Scientist: This site mixes acidic side chains with arginines and nonpolar patches, spread over helices and loops. How does an antibody cover such a surface and make up for the water it displaces? The target is a TNase-like domain-containing protein from Gammaproteobacteria, and the binder is an antibody Fv, numbered sequentially along each chain.

Target: MTDYHHYRCHVSRVVDGDTVDLVVDLGFRISIDVRVRLAGIDAPERYTEDGKKATARMNELASGITSVRTEKTGKYGRWLATLHDRDGRDINALLVEEGHARLWR

Starting design: VH: EVQLVQSGAEVKKPGASVKVSCKASGYTFTSFYIHWVRQAPGQGLEWIGGITPRDGYAFYRRKFQGRVTMTADTSTSTVYMELSSLRSEDTAVYYCARRLGPNSFSWAYWGQGTLVTVSS VL: DVQVTQSPSSLSASVGDRVTITCRSSQSLYTRYGFDALSWYLHKPGKAPQLLIYEGSNRASGVPDRFSGSGSGTDFTLTISSLQPEDFATYYCQQTFGPEWTFGQGTKVEIK

The predicted pose of the binder on its target:
């Protein structure tokens, strides 16, 4: 069974350290624009000093992000996502390791 | 086998700088962060910061910001930690460490330690 | 932000004793991935620290069965079921929840 929650993508806009806009390739020449929140992590509020650092780091990483694994949305209507770069690095985990986010329930 | 081998012990005067090396082998160097931890005599373990060798991005514990610089040399698979404006309380054993694997933030691989002594 | 506190600071024990060390976190370390972001290390003078337990309760490769981690959320325990001569050392917990990697102050286990 193919994992249909894993898609090629590129980042069209960084909103903050744990939220980005993606262009997601669904195949068959179909792409969608979707705002996703990075699953399982929490970055500081974007207007704080730490939040600005997290946003800046996400901007540095954005061009290398090539795929997304999506999860069903919760009560707040946002898609949750794990982002990977072209080498397969988990961007969500990278932000935690670098101190730009903490793990979140 | 993953190995982290550190440079030898150093003796420094207050106000000087020290640069400790950590040479990695047995894995793809650019795939994992290297963290630095120290232990002063009679004290516990203290995280200093880390670096990704992939792009040289370094991040530091707030207390060390401004005194520590970390760099990586991919051609030699070596990371460096430089601590400046040394004080006597910087006397410690300094360790480099790497996490267990891609899905864990626990550190399974450690260098042998480098004693840095700061004395007049 | 996340602090972890160990108890006791030191203890004296004999070979064969059962030893327990506790670690309390200022915040829950339980993750949405179903594990706790808490590690335990053993450290002897002149040696590198050794990872014993990761993700709250998983024994690292090569670590003897006598070491076990338990607890969840804010309260964690490292248990050594039958202390051996090589187990006299200082033990540290570490939170791996982020954003910083903070250690407990350590528990020194000494021969009685």
């Amino acid at each position: 069974m193919t994992d249909y929650h894993h898609y090629r993508c590129h980042v069209s806009r960084v909103v903050d350290g744990d939220t980005v806009d993606l262009v997601v390739d669904l195949g068959f020449r179909i792409s969608i624009d979707v705002r996703v929140r990075l699953a399982g992590i929490d970055a500081p509020e974007r207007y704080t000093e730490d939040g600005k650092k997290a946003t800046a780091r996400m901007n540095e990483l954005a061009s290398g992000i090539t795929s997304v694994r999506t999860e069903k949305t919760g009560k707040y209507g946002r898609w949750l996502a794990t982002l990977h770069d072209r080498d397969g690095r988990d961007i969500n985990a990278l932000l935690v390791e670098e101190g730009h986010a903490r793990l979140w329930r | 086998e993953v190995q982290l081998v550190q440079s030898g012990a150093e003796v420094k005067k207050p106000g000087a700088s020290v640069k400790v090396s950590c040479k990695a082998s047995g894995y793809t160097f650019t795939s994992f962060y290297i963290h630095w931890v120290r232990q002063a005599p009679g004290q516990g373990l203290e995280w200093i910061g880390g670096i990704t060798p992939r792009d040289g991005y370094a991040f530091y514990r707030r207390k060390f910001q401004g005194r520590v610089t970390m760099t990586a040399d991919t051609s030699t698979s070596t990371v460096y930690m430089e601590l400046s404006s040394l004080r006597s309380e910087d006397t410690a054993v300094y360790y480099c460490a790497r996490r267990l694997g891609p899905n864990s933030f626990s550190w399974a691989y450690w260098g042998q330690g480098t004693l840095v002594t700061v004395s007049s | 932000d996340v602090q972890v506190t160990q108890s006791p600071s030191s203890l004296s024990a004999s070979v064969g004793d059962r030893v327990t060390i506790t670690c309390r976190s200022s915040q829950s370390l339980y993750t949405r991935y179903g594990f706790d972001a808490l590690s335990w290390y053993l450290h002897k003078p002149g040696k590198a620290p050794q990872l014993l337990i990761y993700e709250g309760s998983n024994r690292a490769s090569g670590v003897p069965d006598r070491f076990s981690g338990s607890g969840s959320g804010t309260d964690f325990t490292l248990t050594i079921s039958s202390l051996q001569p090589e187990d006299f050392a200082t033990y540290y917990c570490q939170q791996t929840f982020g954003p910083e990697w903070t250690f407990g102050q350590g528990t020194k286990v000494e021969i009685k």

Colleague: We can compare replacements in turn. All the structures and binding outcomes here are computed predictions, not laboratory measurements.

Scientist: Light Q27 hydrogen-bonds to target R102, and light P99 rests against target G99. After light Q27→I/P99→R, does the binder attach better than before?

Colleague: Yes, it is predicted to attach far better, and this candidate becomes the current lead. Light I27 only grazes target R102, but light R99 lies against target P44, D50, G99, A101 and R102, forming a salt bridge with D50. That broader contact probably helps, although the two replacements are not separated.

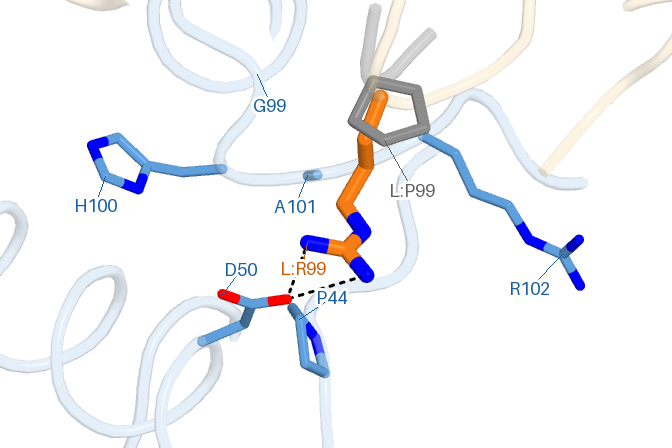
Light P99→R, with the old side chain gray, the new one orange, and target residues including P44, D50 and R102 blue. These views use one predicted model apiece and draw its polar contacts as dashes; the discussion ignores those that don't recur across predictions.

Scientist: Light R32 contacts target A39, G40 and R105 and pairs with target E71. Does the light R32→Y variant gain or lose affinity?

Colleague: It gains predicted affinity and is carried forward. The tyrosine keeps those three contacts, adds target L80 and hydrogen-bonds to E71, while its backbone bonds to that of target W104. A neutral ring may fit better than a positive charge beside target R105.

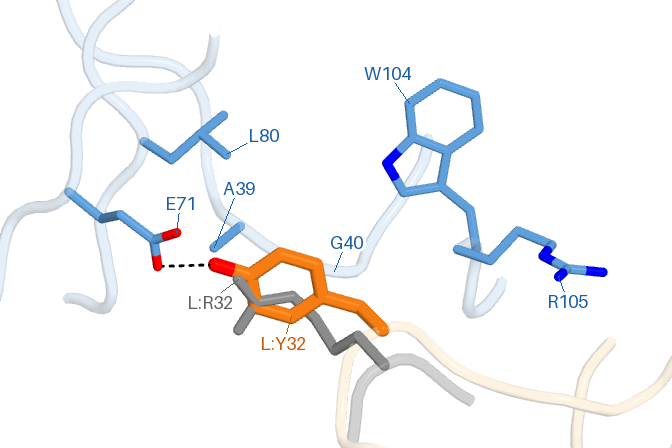
Light R32→Y among target E71, L80, W104 and R105.

Scientist: With that tyrosine reaching target L80 and E71, is the binder improved by light Y32→W?

Colleague: It appears not; predicted binding hardly changes, so tyrosine stays. Tryptophan touches target A39, G40, E71 and R105 and keeps the backbone bond to W104. It lacks the L80 contact and the E71 hydrogen bond, suggesting that a larger ring can manage without them.

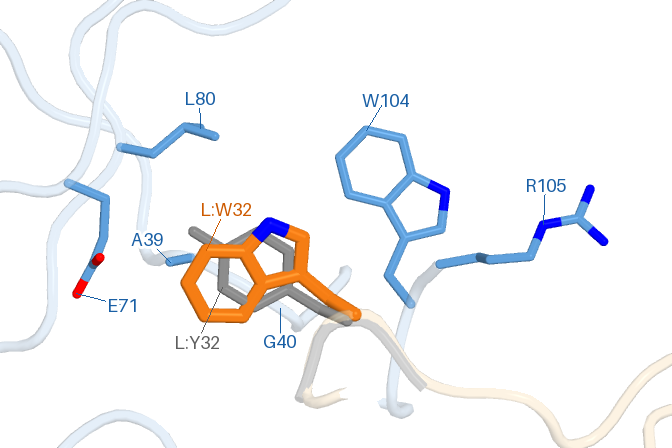
Light Y32→W among target E71, L80, W104 and R105.

Scientist: Heavy Y57 lies against target R57 and E98 and hydrogen-bonds to H100. Light R99 spans target P44, D50 and G99 through R102. Would heavy Y57→N/light R99→N help or hurt?

Colleague: Hurt, badly, in the prediction. No reliable bound arrangement emerges, so the new contacts are unknown. Asparagine may be too short at either position or both.

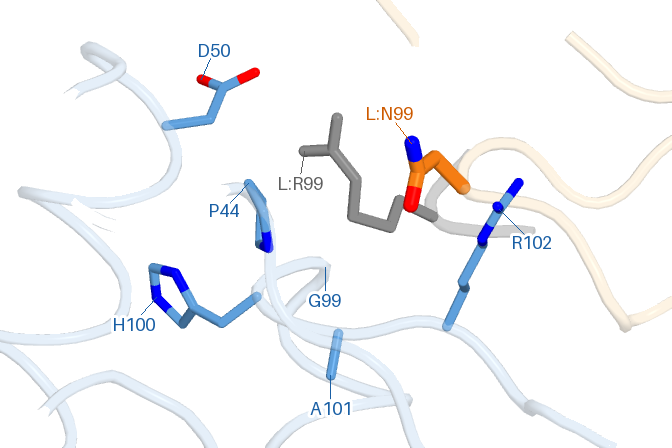
Light R99→N with target P44, D50 and G99 through R102.

Scientist: Consider light W101→H, where the tryptophan covers target V96 and E97. Does it raise, lower or preserve binding?

Colleague: It lowers predicted binding sharply. Histidine hydrogen-bonds to the backbone of target E97 but gives up the packing, and light Y32 loses target L80. The smaller, more polar ring probably covers this helix too poorly.

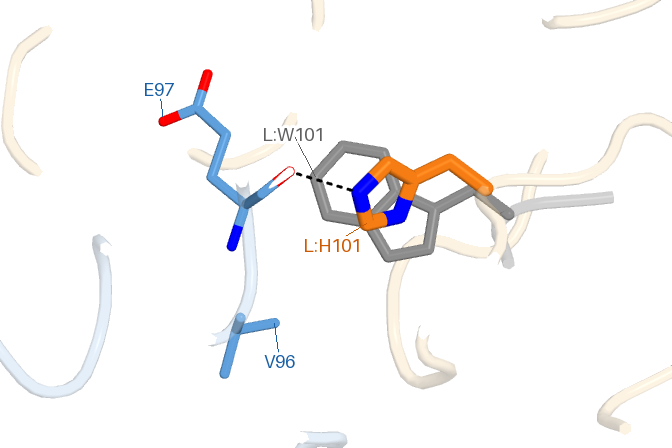
Light W101→H beside target V96 and E97.

Scientist: Heavy R54 forms a salt bridge with target D87 while touching the similarly positive target R89. Does the binder attach better after heavy R54→D?

Colleague: No, it is expected to attach far less well, and its placement on the target is uncertain. Reversing the charge plausibly turns attraction to target D87 into repulsion, which nearby R89 fails to offset.

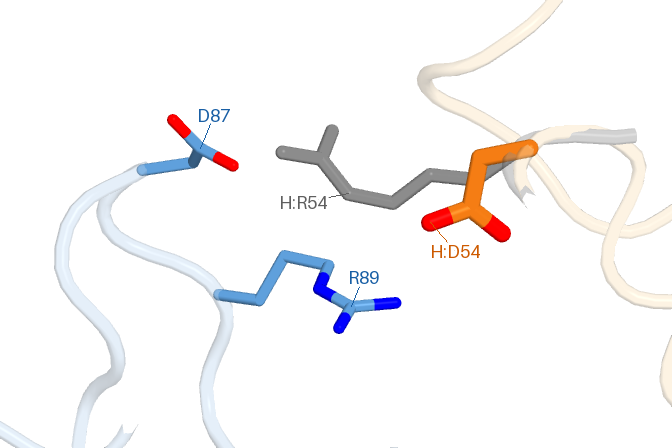
Heavy R54→D, overlaid on the current lead's pose, with target D87 and R89.

Scientist: Heavy F59 sits on target E97 and E98. Tell me whether heavy F59→Y gains or loses affinity.

Colleague: It loses a great deal of predicted affinity. The ring now meets target E98 and G99, leaving E97. Perhaps the added hydroxyl cannot be accommodated without disturbing a close fit.

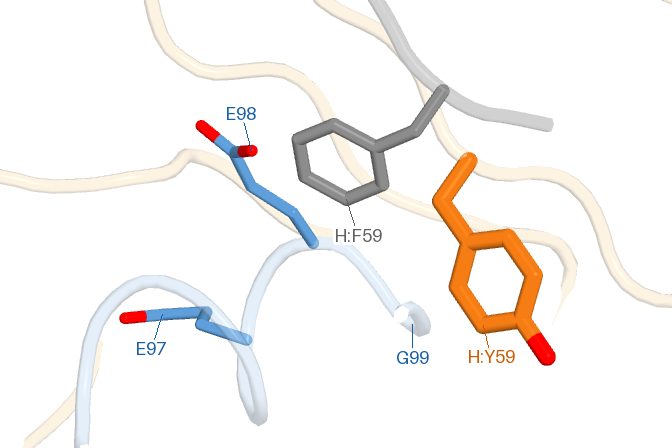
Heavy F59→Y beside target E97, E98 and G99.

Scientist: Heavy R54 pairs with target D87, and light Y32 contacts target A39, G40, E71, L80, W104 and R105. Is the binder improved by heavy R54→W/light Y32→L?

Colleague: It appears not; modelled binding worsens greatly, with no dependable structure for the complex. This candidate removes both a positive charge and the light-chain aromatic ring, and either loss could be responsible.

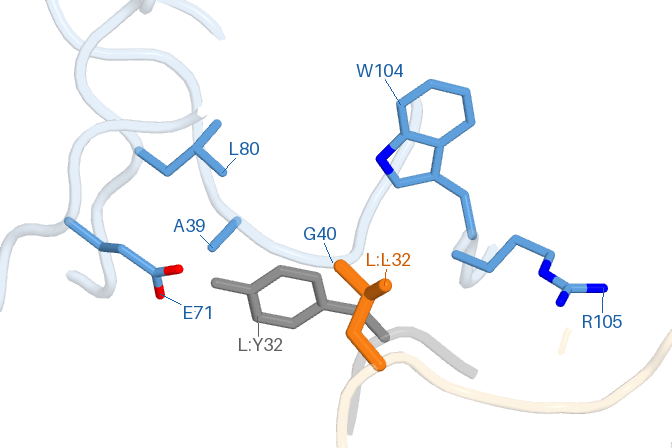
Light Y32→L, overlaid on the current lead's pose, with target E71, L80, W104 and R105.

Scientist: Heavy H35 both touches and hydrogen-bonds to target E97. Would heavy H35→Y help or hurt?

Colleague: Hurt, by a large predicted margin. Tyrosine still hydrogen-bonds to target E97 but no longer nestles against it, and light Y32 loses target L80. The longer side chain may push the partners out of alignment.

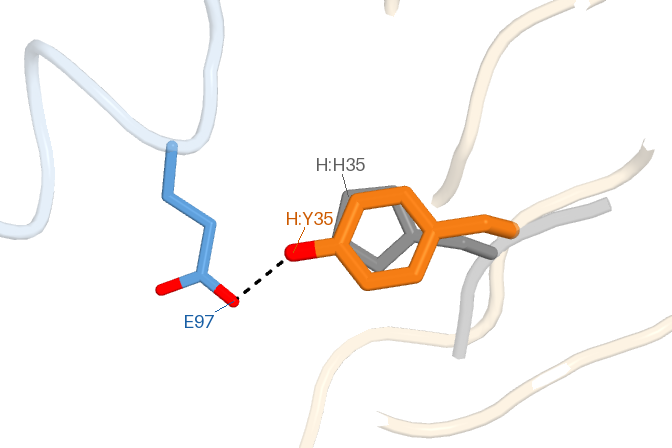
Heavy H35→Y beside target E97.

Scientist: Consider heavy F105→L/light R99→K. The phenylalanine covers target A93, V96 and L103, and the arginine spans target P44, D50 and G99 through R102. Does this raise, lower or preserve binding?

Colleague: It lowers computed binding greatly. Leucine only brushes target V96 and L103, while lysine keeps the salt bridge to target D50 but none of the packing. Lost surface contact is the likely cost, though it cannot be assigned to one replacement.

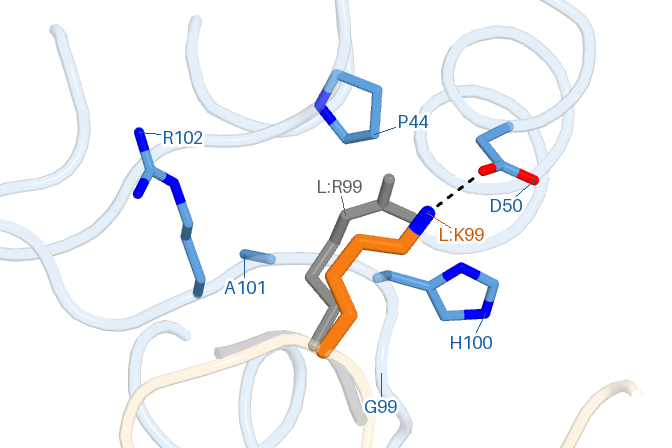
Light R99→K with target P44, D50 and G99 through R102.

Scientist: Heavy Y57 has its ring on target R57 and E98 and a hydrogen bond to H100. Does the binder attach better after heavy Y57→F?

Colleague: No, the prediction is far weaker attachment. Phenylalanine keeps both ring contacts but loses the bond to target H100, which points to the hydroxyl as important. At heavy 59, by contrast, adding the same group is costly.

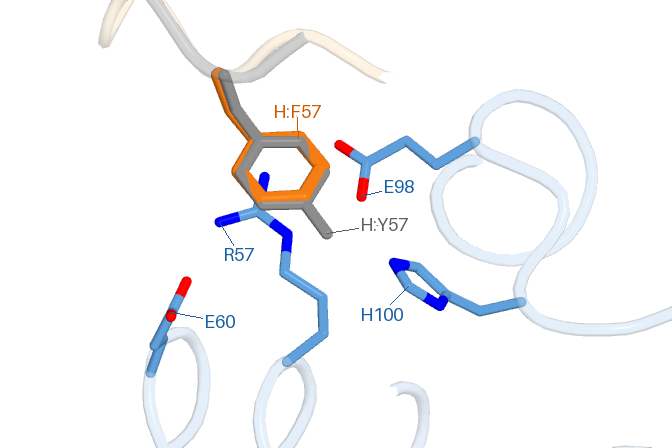
Heavy Y57→F among target R57, E60, E98 and H100.

Scientist: Heavy T52 only skims target R57 and E98. Does the heavy T52→I variant gain or lose affinity?

Colleague: Neither; predicted affinity is about the same, and threonine stays. Isoleucine makes only glancing contact with target R89 and E98, so neither side chain seems to contribute much in this setting.

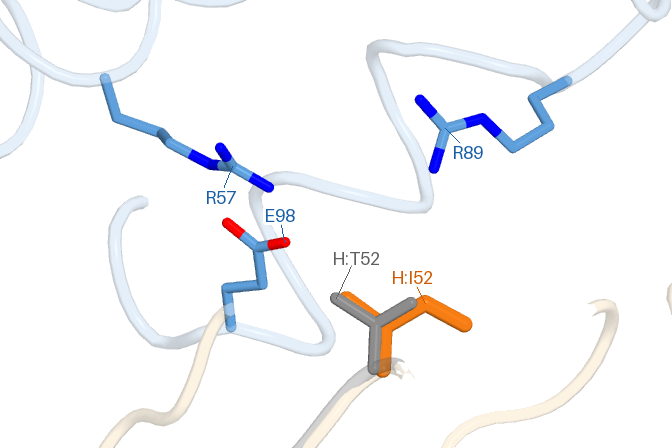
Heavy T52→I near target R57, R89 and E98.

Scientist: Heavy Y33 rests on target E97 and E98 and hydrogen-bonds to the latter. Is the binder improved by heavy Y33→I?

Colleague: It appears so; predicted binding improves, making this the current lead. Isoleucine contacts target L94 and E97, heavy T52 takes over the hydrogen bond to target E98, and heavy Y57 settles against target H100. The nonpolar contact and these adjustments may outweigh two apparent costs: heavy D55 approaches the like charge of target E60, and heavy R99 loses its packing against target E97.

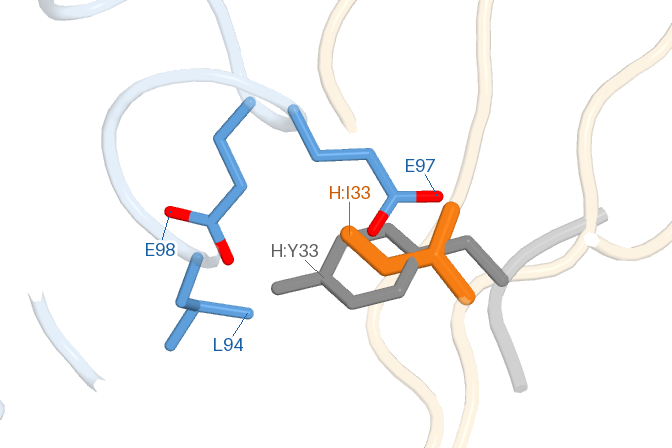
Heavy Y33→I beside target L94, E97 and E98.

Scientist: Heavy R54 now forms salt bridges with target D85 and D87 and touches R89. Does heavy R54→K raise, lower or preserve binding?

Colleague: It roughly preserves predicted binding, so arginine stays. Lysine keeps both salt bridges and the contact with target R89, though it no longer packs against D87. Positive charge seems to matter more here than exact shape.

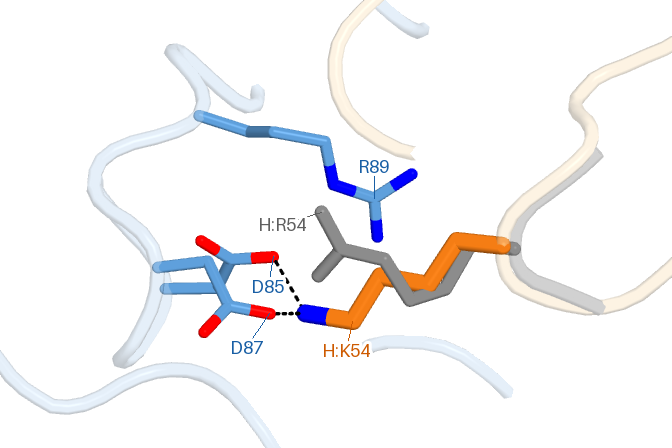
Heavy R54→K with target D85, D87 and R89.

Scientist: Light R99 still pairs with target D50 and touches target P44, G99, A101 and R102. Would light R99→L help or hurt?

Colleague: Neither, really, in the prediction, and arginine stays. Leucine contacts target P44, A101 and R102 without a salt bridge. Elsewhere, heavy F105 gains target E97, and heavy D55 is no longer close to target E60. Those shifts may compensate, but packing seems more important than charge at this position.

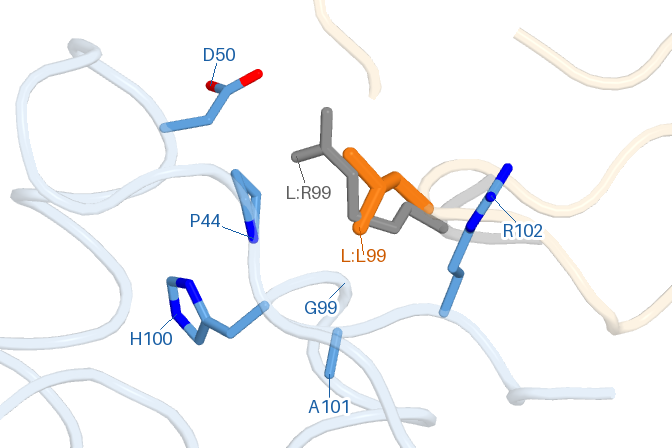
Light R99→L with target P44, D50 and G99 through R102.

Scientist: Which candidate is best overall?

Colleague: The one combining heavy Y33→I with light Q27→I/R32→Y/P99→R. It is predicted to bind far better than the start, with a confidently modelled interface.

Its sequence: VH: EVQLVQSGAEVKKPGASVKVSCKASGYTFTSFIIHWVRQAPGQGLEWIGGITPRDGYAFYRRKFQGRVTMTADTSTSTVYMELSSLRSEDTAVYYCARRLGPNSFSWAYWGQGTLVTVSS VL: DVQVTQSPSSLSASVGDRVTITCRSSISLYTYYGFDALSWYLHKPGKAPQLLIYEGSNRASGVPDRFSGSGSGTDFTLTISSLQPEDFATYYCQQTFGREWTFGQGTKVEIK

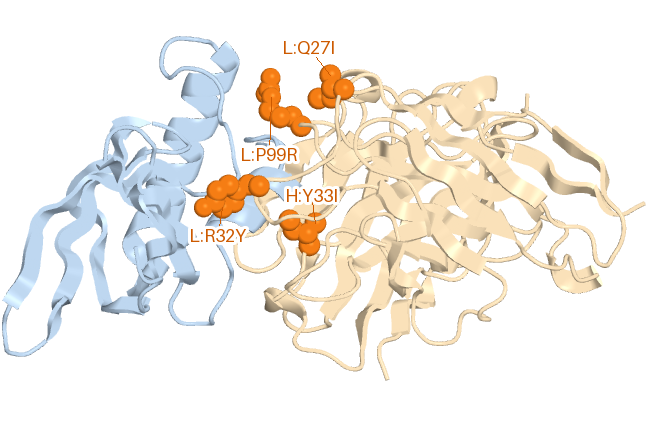
The whole final complex, with the target pale blue, the binder pale orange and side chains that differ from the start as orange spheres.

Scientist: What does this target want from a binder?

Colleague: The predictions favor a close fit around the target helix bearing V96, E97 and E98. Heavy H35 hydrogen-bonds to E97 and heavy R99 balances its charge, while heavy I33, F59 and F105 and light W101 supply nonpolar cover. Heavy Y57 offers its hydroxyl to target H100.

Around that core, they favor arginine or lysine at heavy 54 for target D85 and D87, tyrosine or tryptophan at light 32, and arginine or leucine at light 99 to reach target P44, A101 and R102. They argue against an acid at heavy 54, tyrosine at heavy 35 or 59, removing the hydroxyl at heavy 57, and shrinking light W101 to histidine.